The binder covers a broad, uneven face of CutA, a divalent-cation tolerance protein from Myxococcia. On one side, two helices present a mix of charged and nonpolar side chains, with the target's C-terminal tail lying nearby. On the other, a loop and its neighbouring strands offer prolines and aromatic rings edged with glutamates.

Target sequence: MTDLSLVLVTAPNDDVAARLARGLVEGGLAACVNVVPGVRSFYVWKGALEEETEVQLLIKTRRERFDELAAWIGEHHPYEVPEILAVPIENGSPAYLTWVREQTKARAVL

The binder is an antibody Fv, made of a heavy-chain (HC) and a light-chain (LC) variable domain.

Starting design: VH: EVKLEESGGGLVQPGGSMKLSCVASGFSIRGYEMNWVRQSPEKGLDWVAEIYLKGNEIVTHYAESVKGRFTISRDDSKNSVYLQMNNLRPEDTGIYYCTPGWLVFKYWGQGTLVTVSA VL: DVVMTQTPLSLPVSLGDQASISCRSSQSVETSRGANFLHWFLQKPGQSPKLLIYKASKRYSGVPERFSGSGSGTDFTLKISRVEAEDLGVYFCSQSLQFPPTFGGGTKLEIK

In silico complex, binder last:
């Protein structure tokens, strides 16, 4: 197990996804955010079955930055209960893992 | 520490022009929406303009009351945002604040006073 | 534009009293996924606005527990359980769901 996480976040559309991705990367909370469109989401919300098209964010960051990242996303996300899930990165190429660590050193975030 | 310092306000006659500046420190403006919000006794707080990057494209939006007269701009190398105000009217009088944010305005500068009066 | 209406315009209190300020929006500020984009600010004399409550009920960092926000849709309330001298000033609500962001007219909290 590495000290890095892949964080899964969904957004309602490309504009929200891009705003979140930019803030995370420019703020040093994430090394990279992949924005994947065309996600179909099925869930129950307030007693009704919902079917939505969403956008998936795949966020690479340090495990130790997760709580800060999740709080930041919660402040800036249009959902009351946004999907924010971390999966530990078991292994990766050493050069890439090093790069992720360098990009996510602590710094001031809005 | 996050700071926003507005400057460039003053007294100007109706029809005149003025350029406001906002210098940010403690964070990079590149990652965030930057706004001008103004405050007057008569209208209270009203949002004026925003600027942000969408990819490599600069996106701007303006309040209807200032469209065509005001231009928001940015210089990322100076970590600064500007507001060029042309054809000023008495109703543009107020304290102008610079604030980062899209959904929540967490940080506000001290403001710079613009007075438009004959 | 979404019109934000605050009541009362002036709220005289004694220190230690409970205070309650109302904000009503002309359109819902609730997202389809349940977030209410209604925020509260305090502006002390000679200062810029400071964020107190975001998304209707969430206290911003450093805000005392005596401040609480509630409401949804179009009707919102800020409560101060025990007013202190440092709480005096003008309170503003704002919405950020509908473009452009708009603000209430303010409620002045002052000593009787």
């Amino acid at each position: 197990m590495t000290d890095l996480s892949l964080v899964l976040v969904t957004a309602p559309n490309d504009d929200v996804a891009a705003r979140l991705a930019r803030g995370l990367v420019e703020g040093g909370l994430a090394a990279c955010v992949n924005v994947v469109p065309g996600v179909r989401s099925f869930y129950v919300w307030k007693g009704a079955l919902e079917e939505e098209t969403e956008v998936q964010l795949l966020i690479k960051t340090r495990r130790e930055r997760f709580d800060e990242l999740a709080a930041w996303i919660g402040e800036h996300h249009p959902y009351e209960v946004p999907e924010i899930l971390a999966v530990p990165i078991e292994n990766g190429s050493p050069a890439y893992l090093t790069w992720v660590r360098e990009q996510t050193k602590a710094r001031a975030v809005l | 520490e996050v700071k926003l310092e507005e400057s460039g306000g003053g007294l100007v006659q109706p029809g005149g022009s003025m350029k406001l500046s906002c210098v940010a420190s403690g964070f990079s403006i590149r990652g965030y929406e930057m706004n001008w919000v103004r405050q007057s006794p008569e209208k209270g707080l009203d949002w004026v303009a925003e600027i942000y990057l969408k990819g490599n494209e600069i996106v701007t939006h303006y309040a209807e009351s200032v469209k065509g007269r005001f231009t928001i701009s940015r210089d990322d190398s100076k970590n600064s945002v500007y507001l060029q105000m042309n054809n000023l009217r008495p109703e543009d009088t107020g304290i102008y604040y610079c604030t980062p944010g899209w959904l929540v305005f967490k940080y506000w500068g001290q403001g710079t006073l613009v007075t438009v009066s004959a | 534009d979404v019109v934000m209406t605050q009541t009362p315009l002036s709220l005289p209190v004694s220190l230690g009293d409970q205070a309650s300020i109302s904000c009503r929006s002309s359109q819902s500020v609730e997202t389809s996924r349940g977030a209410n984009f209604l925020h509260w600010f305090l502006q002390k004399p000679g200062q810029s606005p400071k964020l107190l409550i975001y998304k209707a009920s969430k206290r911003y960092s450093g805000v005392p527990e005596r401040f609480s926000g509630s409401g949804s849709g179009t009707d919102f309330t800020l409560k101060i359980s025990r007013v202190e001298a440092e709480d005096l000033g003008v309170y503003f609500c704002s919405q950020s769901l509908q473009f452009p962001p708009t603000f209430g007219g303010g409620t002045k909290l002052e000593i009787k």

Numbering runs sequentially along each chain and follows no antibody scheme. Binder residues carry an HC or LC label, and unlabelled residues belong to CutA. Every structure and outcome here is computed, and no binding has been measured. Each round makes substitutions in the incumbent, the best design so far, and is judged against it.

Round 1 tries HC G31A, and the result is a predicted loss. HC Gly31, in the first heavy-chain loop, just grazes Arg22, Gly23 and Glu26 on a target helix. With alanine there, the binder has no reliable placement. The loop may pass too close to the helix for an extra methyl group, or it may need a backbone shape that glycine adopts most easily.

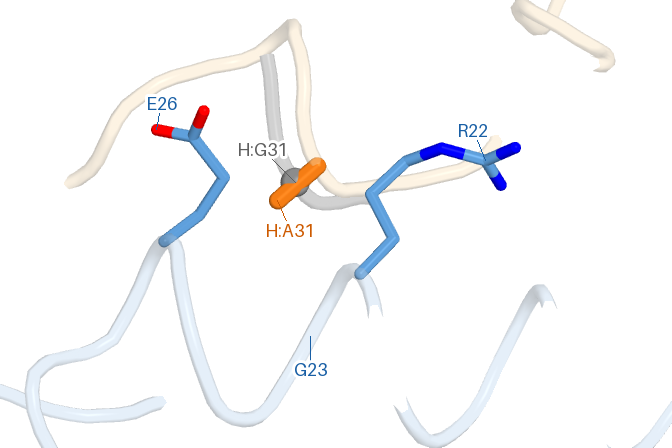
HC G31A beside Arg22, Gly23 and Glu26, with the old side chain in gray, the new one in orange and target residues in blue. Dashes in these pictures mark polar contacts in a single prediction; a bond that most other predictions lack is treated as absent in the text.

Round 2 combines HC Y32F/Y52R with LC A35V for a large predicted loss. In the incumbent, HC Tyr32 rests on Leu110, HC Tyr52 lies against Arg19 and hydrogen bonds to it, and LC Ala35 fits against Tyr79 and Glu80. The substitutions remove a hydroxyl, put a positive charge near Arg19 and add a branched side chain. No dependable complex emerges to show which matters most.

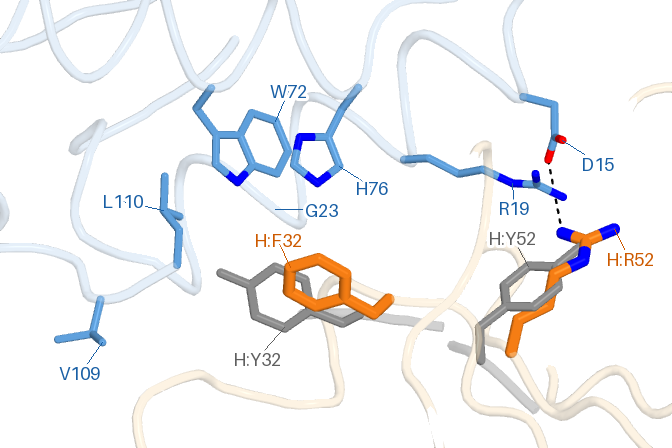
HC Y32F/Y52R with target residues including Asp15, Arg19, Trp72 and Leu110.

In round 3, HC R30L/L103F and LC K58I bring a large predicted loss. HC Arg30 forms a salt bridge with Glu26, as LC Lys58 does with Glu80, and neither nonpolar replacement can do the same. HC Leu103, which leans on His76, also grows into an aromatic ring. Lost charge pairing and crowding are both plausible causes, but the variant's position is too uncertain to tell.

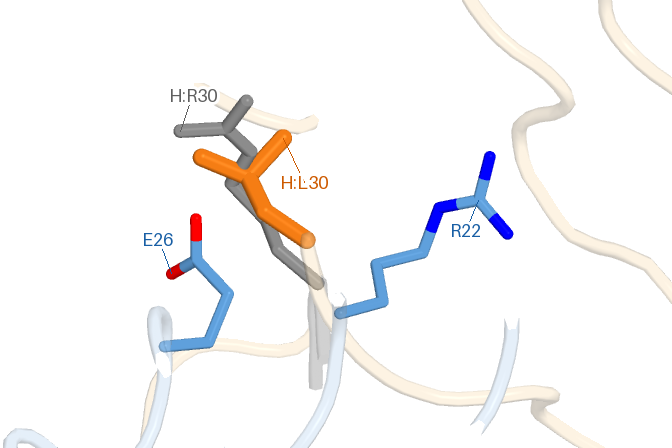
HC R30L near Arg22 and Glu26.

Round 4 makes the single substitution LC R33F, a predicted loss. LC Arg33, in the first light-chain loop, lies against Tyr43 and Tyr79 and hydrogen bonds to both. It also pairs with Glu54, while its backbone bonds to that of Glu80. Phenylalanine offers a flat surface but no charge or side-chain hydrogen bonds, which may be why the variant finds no convincing fit.

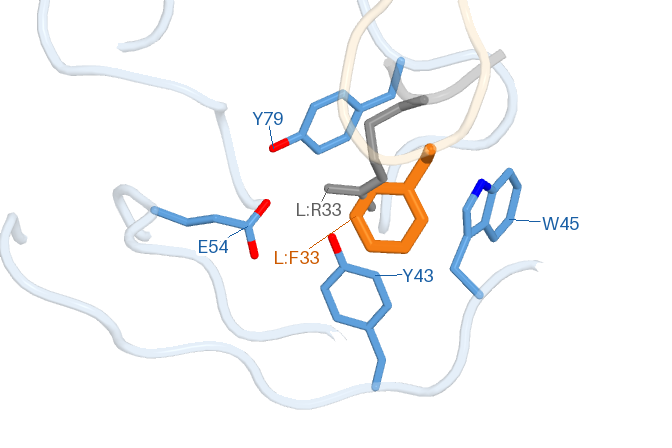
LC R33F among Tyr43, Trp45, Glu54 and Tyr79.

Round 5 tests LC A35H and returns a large predicted loss. The methyl group of LC Ala35 sits directly against Tyr79 and Glu80 in the target loop. The histidine variant cannot be placed with confidence, and a reasonable inference is that its ring needs more room than this spot allows.

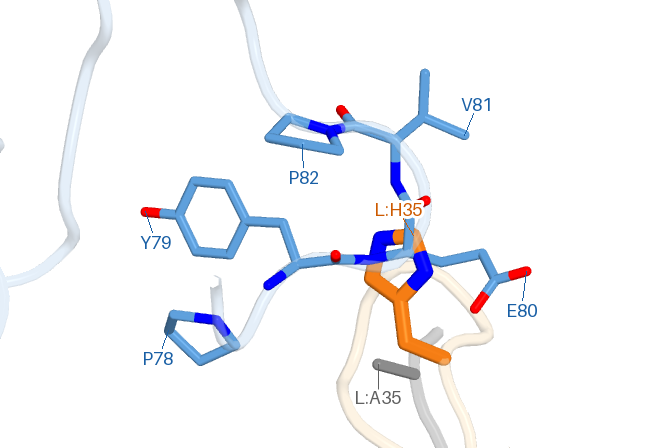
LC A35H, laid onto the earlier design's pose, beside the stretch from Pro78 to Pro82.

LC A35R follows in round 6, also with a large predicted loss. An arginine next to Glu80 could in principle form a salt bridge, yet no well-defined complex appears. Taken with the histidine result, this suggests that the snug fit of alanine matters more than a possible charge partner.

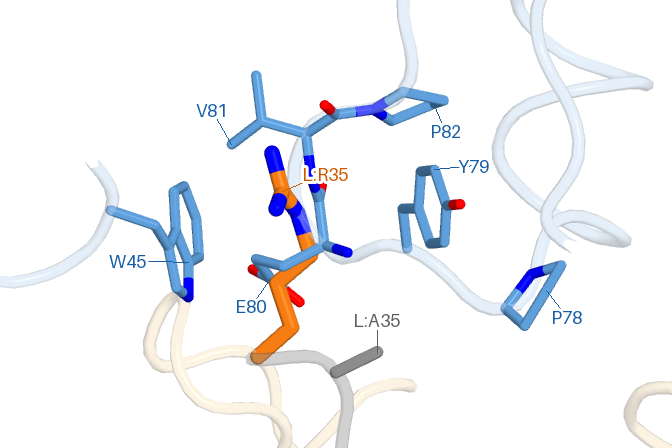
LC A35R, laid onto the earlier design's pose, near Trp45, Pro78, Tyr79 and Glu80.

Round 7 joins HC K106E to LC G34H/F37Y, and a predicted loss follows. HC Lys106 pairs with Glu75 and hydrogen bonds to the backbone of Leu110, so a glutamate there would be expected to repel its former partner. LC Gly34 only brushes Trp45 and Glu80, while LC Phe37 rests on Pro78. The charge reversal is a natural suspect, but three simultaneous changes and no trustworthy structure leave the cause open.

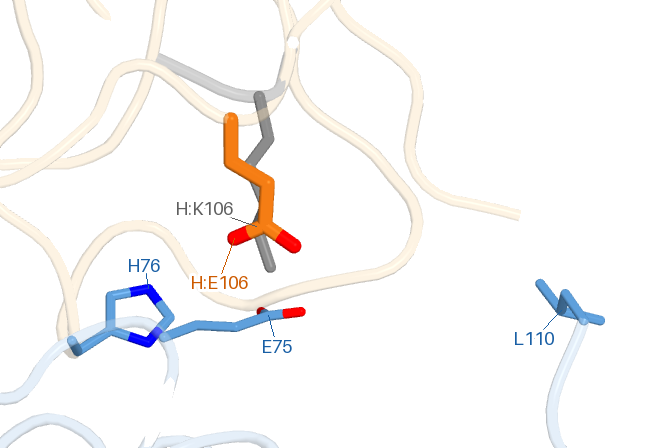
HC K106E with Glu75, His76 and Leu110.

In round 8, HC G55E leaves the prediction essentially unchanged. This position in the second heavy-chain loop makes only glancing contact with Arg22, whether it holds glycine or glutamate, and the opposite charges form no salt bridge. Elsewhere HC Trp102 picks up contact with His76, to no clear benefit. The starting design remains the incumbent.

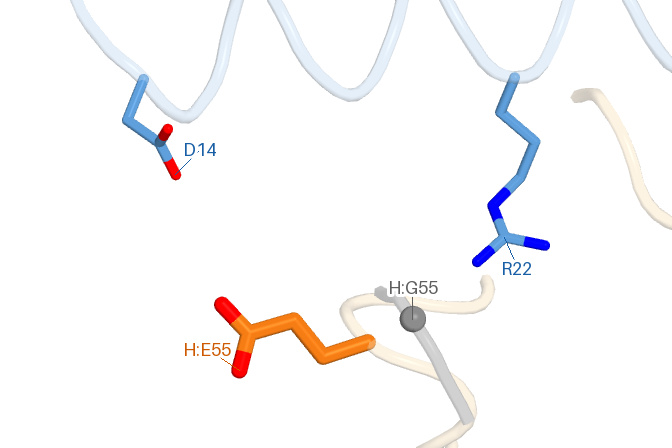
HC G55E near Asp14 and Arg22.

Round 9 combines HC Y52R/L103V with LC G34F for a predicted gain. Where LC Gly34 hardly reached the target, LC Phe34 lies against Pro12, Pro78 and Tyr79, a group of rings well suited to an aromatic partner. HC Arg52 gives up the tyrosine's hydrogen bond to Arg19 and forms a salt bridge with Asp15, while staying against Arg19 despite their like charges. The smaller HC Val103 keeps the contact with His76.

The surroundings adjust too. HC Tyr32 gains a hydrogen bond to Trp72, the HC Gly55 backbone gains one to Arg22, and HC Trp102 meets His76. In exchange, LC Thr31 loses its bond to the Pro78 backbone, LC Arg33 loses its bond to Tyr79, and LC Ala35 no longer rests on that tyrosine. No single substitution can take the credit, although HC Y52R, also part of round 2, is evidently acceptable in this company. All three pass into the new incumbent.

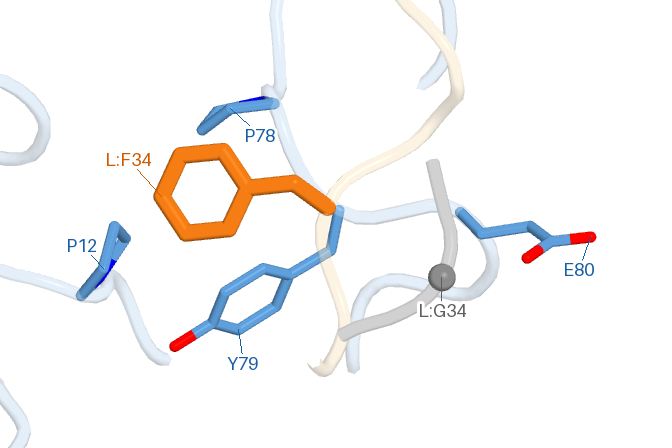
LC G34F with Pro12, Pro78, Tyr79 and Glu80, the earlier binder laid onto the variant's pose.

Round 10 pairs HC W102Y with LC R33L/F34L, producing a large predicted loss. HC Trp102, in the third heavy-chain loop, spreads across Val16, Arg19, Leu20 and His76, and tyrosine has less surface to offer them. The leucines remove the charge that pairs with Glu54 and the ring that meets the prolines. The binder no longer settles into a clear position, perhaps because both chains give up contacts at once.

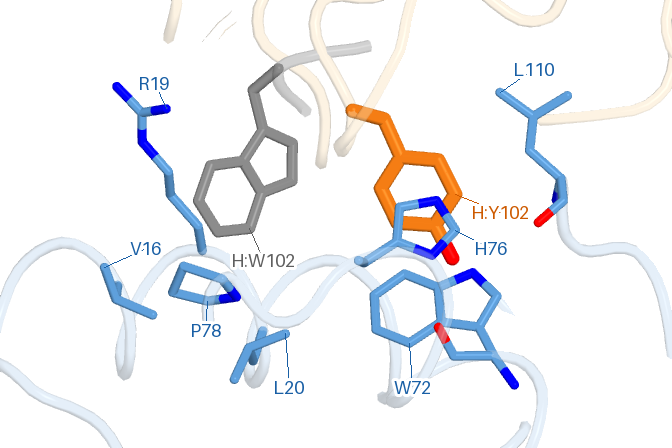
HC W102Y, laid onto the earlier design's pose, with residues including Val16, Arg19, Leu20 and His76.

HC L53N, alone in round 11, causes a large predicted loss. In the incumbent, HC Leu53 lies against Arg22, whose long side chain provides nonpolar surface as well as charge. Asparagine is shorter and polar, so it probably covers that surface poorly, though there is no reliable structure of the variant to confirm this.

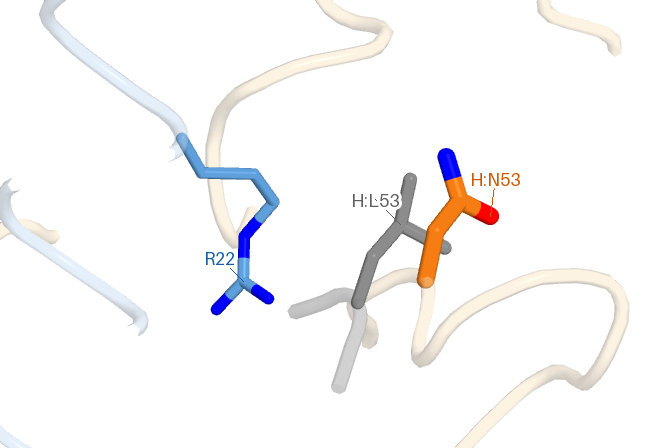
HC L53N beside Arg22.

Round 12 introduces LC F34P/Y54L/K58T, and the predicted loss is large. Proline takes away the aromatic ring lying on Pro12, Pro78 and Tyr79 and constrains the loop's backbone. The framework residue LC Tyr54 rests against Glu75, whereas LC Lys58 by now only skims Glu80. The first two changes thus have more to disturb, but the variant's placement is unresolved and the blame cannot be divided.

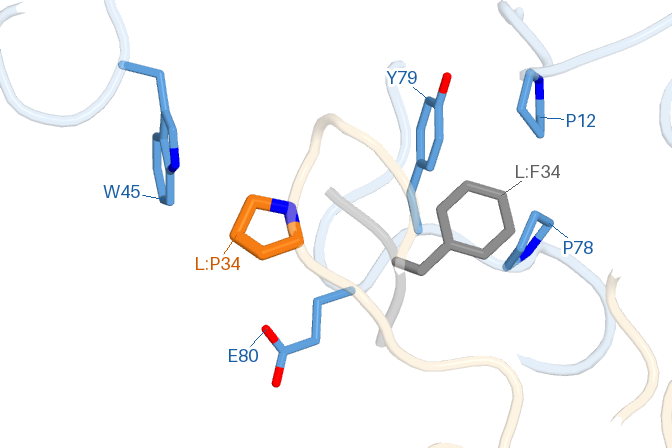
LC F34P with Pro12, Trp45, Pro78, Tyr79 and Glu80.

In round 13, LC R33K comes out as a predicted loss. Lysine preserves the salt bridge with Glu54, the backbone bond with Glu80 and the contacts with Tyr43 and Tyr79, but no longer lies against Trp45. Across the interface, HC Tyr32 loses a hydrogen bond to the Leu110 backbone and HC Pro100 loses contact with that residue, although a like-charge encounter between HC Arg30 and Arg22 also disappears. Charge alone seems insufficient here, and arginine's broad, flat end probably suits the aromatic cluster better.

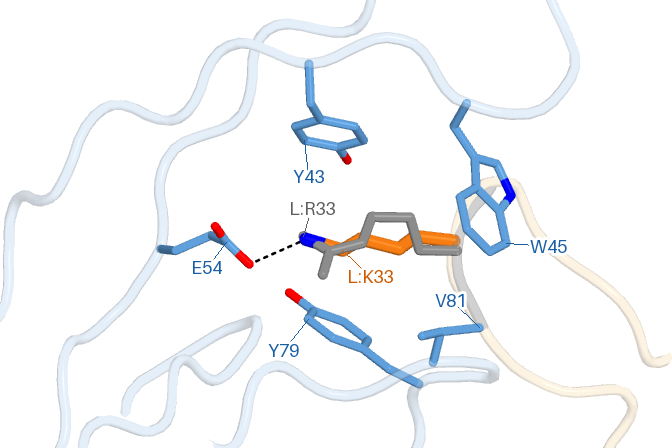
LC R33K among Tyr43, Trp45, Glu54, Tyr79 and Val81.

Round 14 tests LC F37L and returns a large predicted gain. Leucine rests on Pro78 as phenylalanine did. The new contact belongs to LC Lys55, which adds a hydrogen bond to the backbone of Tyr79. A smaller side chain may let the target loop seat better against the light chain, though so modest a change in contacts does not fully explain the size of the effect. This variant becomes the incumbent.

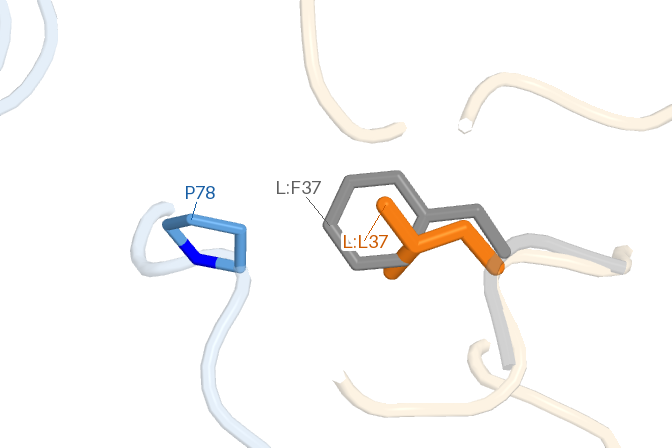
LC F37L beside Pro78.

With HC R30S, round 15 yields a predicted loss. Serine still reaches Glu26, but a hydrogen bond replaces the arginine's salt bridge and close packing. HC Tyr32 also loses its bond to the Leu110 backbone. A short, neutral donor appears to be an incomplete substitute for a long, charged side chain.

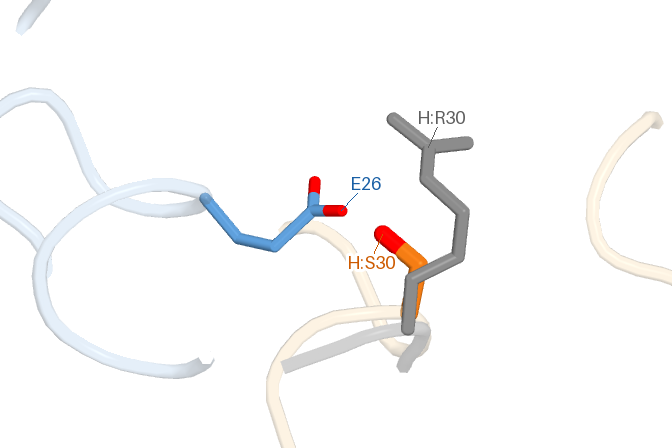
HC R30S beside Glu26.

Round 16 brings together HC G31D and LC S32H/A35G, at a large predicted loss. Aspartate adds bulk and negative charge near Glu26, at a position where even alanine fared poorly. LC Ser32 bonds through its backbone to Trp45, and LC Ala35 now shares a backbone hydrogen bond with Pro78 while touching Glu80. A bulky histidine and a flexible glycine could unsettle that loop, but no credible complex is available to separate these effects.

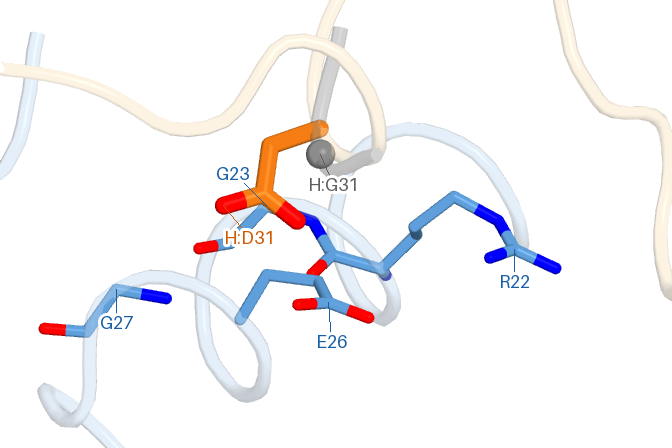
HC G31D, laid onto the earlier design's pose, near Arg22, Gly23, Glu26 and Gly27.

Round 17 tries HC G55Q/Y107V with LC F34H, and the prediction holds about level. HC Gln55 has no lasting contact with the target, but neighbouring HC Asn56 takes over hydrogen bonding to Arg22. HC Val107 still meets Leu110. LC His34 keeps Pro78 and Tyr79 while letting go of Pro12. These positions seem to allow some variation, unless opposing effects cancel, and the incumbent stays.

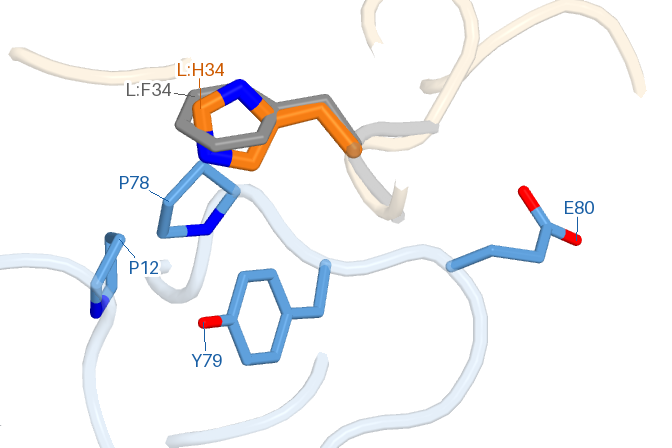
LC F34H with Pro12, Pro78, Tyr79 and Glu80.

In round 18, HC G31N and LC K55F/Y60K give a large predicted loss. LC Lys55 hydrogen bonds to the backbone at Gly74, His77 and Tyr79, something a phenylalanine side chain cannot do. Asparagine adds bulk where HC Gly31 skirts the helix, while LC Tyr60 has only marginal contact with Glu75 to lose. The first two changes are the likelier causes, though the variant has no dependable pose in which to check.

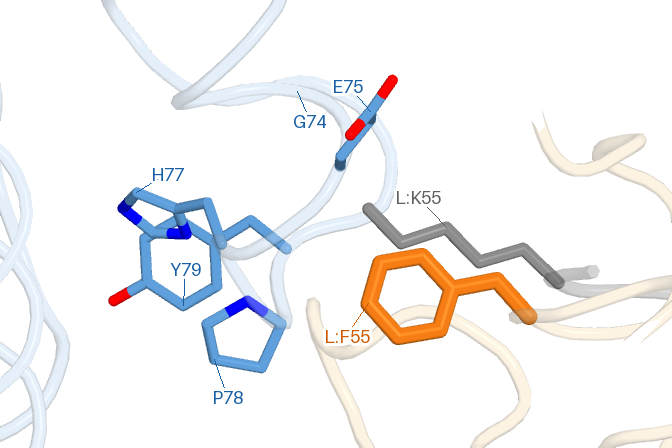
LC K55F near Gly74, Glu75, His77, Pro78 and Tyr79.

The best design overall is the incumbent from round 14, carrying HC Y52R/L103V and LC G34F/F37L. It represents a large predicted gain over the start, and its interface is modelled with moderate confidence.

Final design: VH: EVKLEESGGGLVQPGGSMKLSCVASGFSIRGYEMNWVRQSPEKGLDWVAEIRLKGNEIVTHYAESVKGRFTISRDDSKNSVYLQMNNLRPEDTGIYYCTPGWVVFKYWGQGTLVTVSA VL: DVVMTQTPLSLPVSLGDQASISCRSSQSVETSRFANLLHWFLQKPGQSPKLLIYKASKRYSGVPERFSGSGSGTDFTLKISRVEAEDLGVYFCSQSLQFPPTFGGGTKLEIK

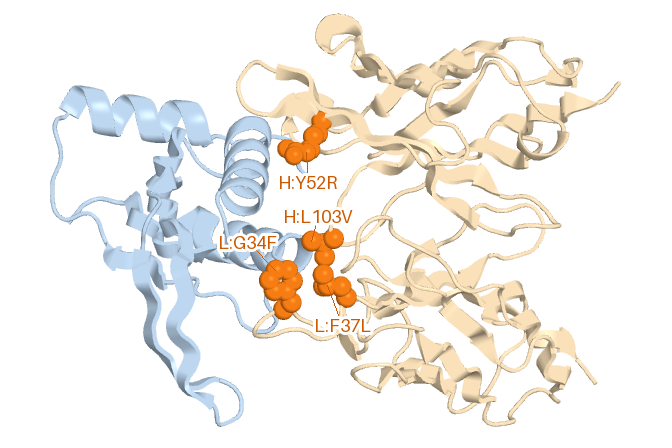
The whole final complex, with CutA in pale blue, the binder in pale orange and the side chains that differ from the start as orange spheres.

Against this face of CutA, the predictions favor a light chain closely fitted to the loop around Pro78. That means arginine at LC 33 for Glu54 and the nearby aromatic rings, alanine at LC 35, and leucine in preference to phenylalanine at LC 37. Single substitutions support each of those choices. Combined changes also point to an aromatic ring at LC 34 and to lysine at LC 55, where it can bond to the target's backbone.

On the heavy chain, they favor arginine at HC 30 for Glu26, glycine at HC 31 beside the helix and leucine at HC 53 against Arg22. With less direct support, the best design also uses arginine at HC 52 for Asp15, tryptophan at HC 102 over Val16 and Arg19, valine at HC 103 on His76 and lysine at HC 106 for Glu75. HC Tyr32 and several mostly nonpolar neighbours gather around Leu110.

The predictions argue against enlarging HC Gly31 or LC Ala35, trading HC Leu53 for a small polar residue, or replacing the arginines that pair with Glu26 and Glu54. A nearby opposite charge is not reason enough for a substitution, since on this surface a charged side chain appears to help only when its shape fits as well.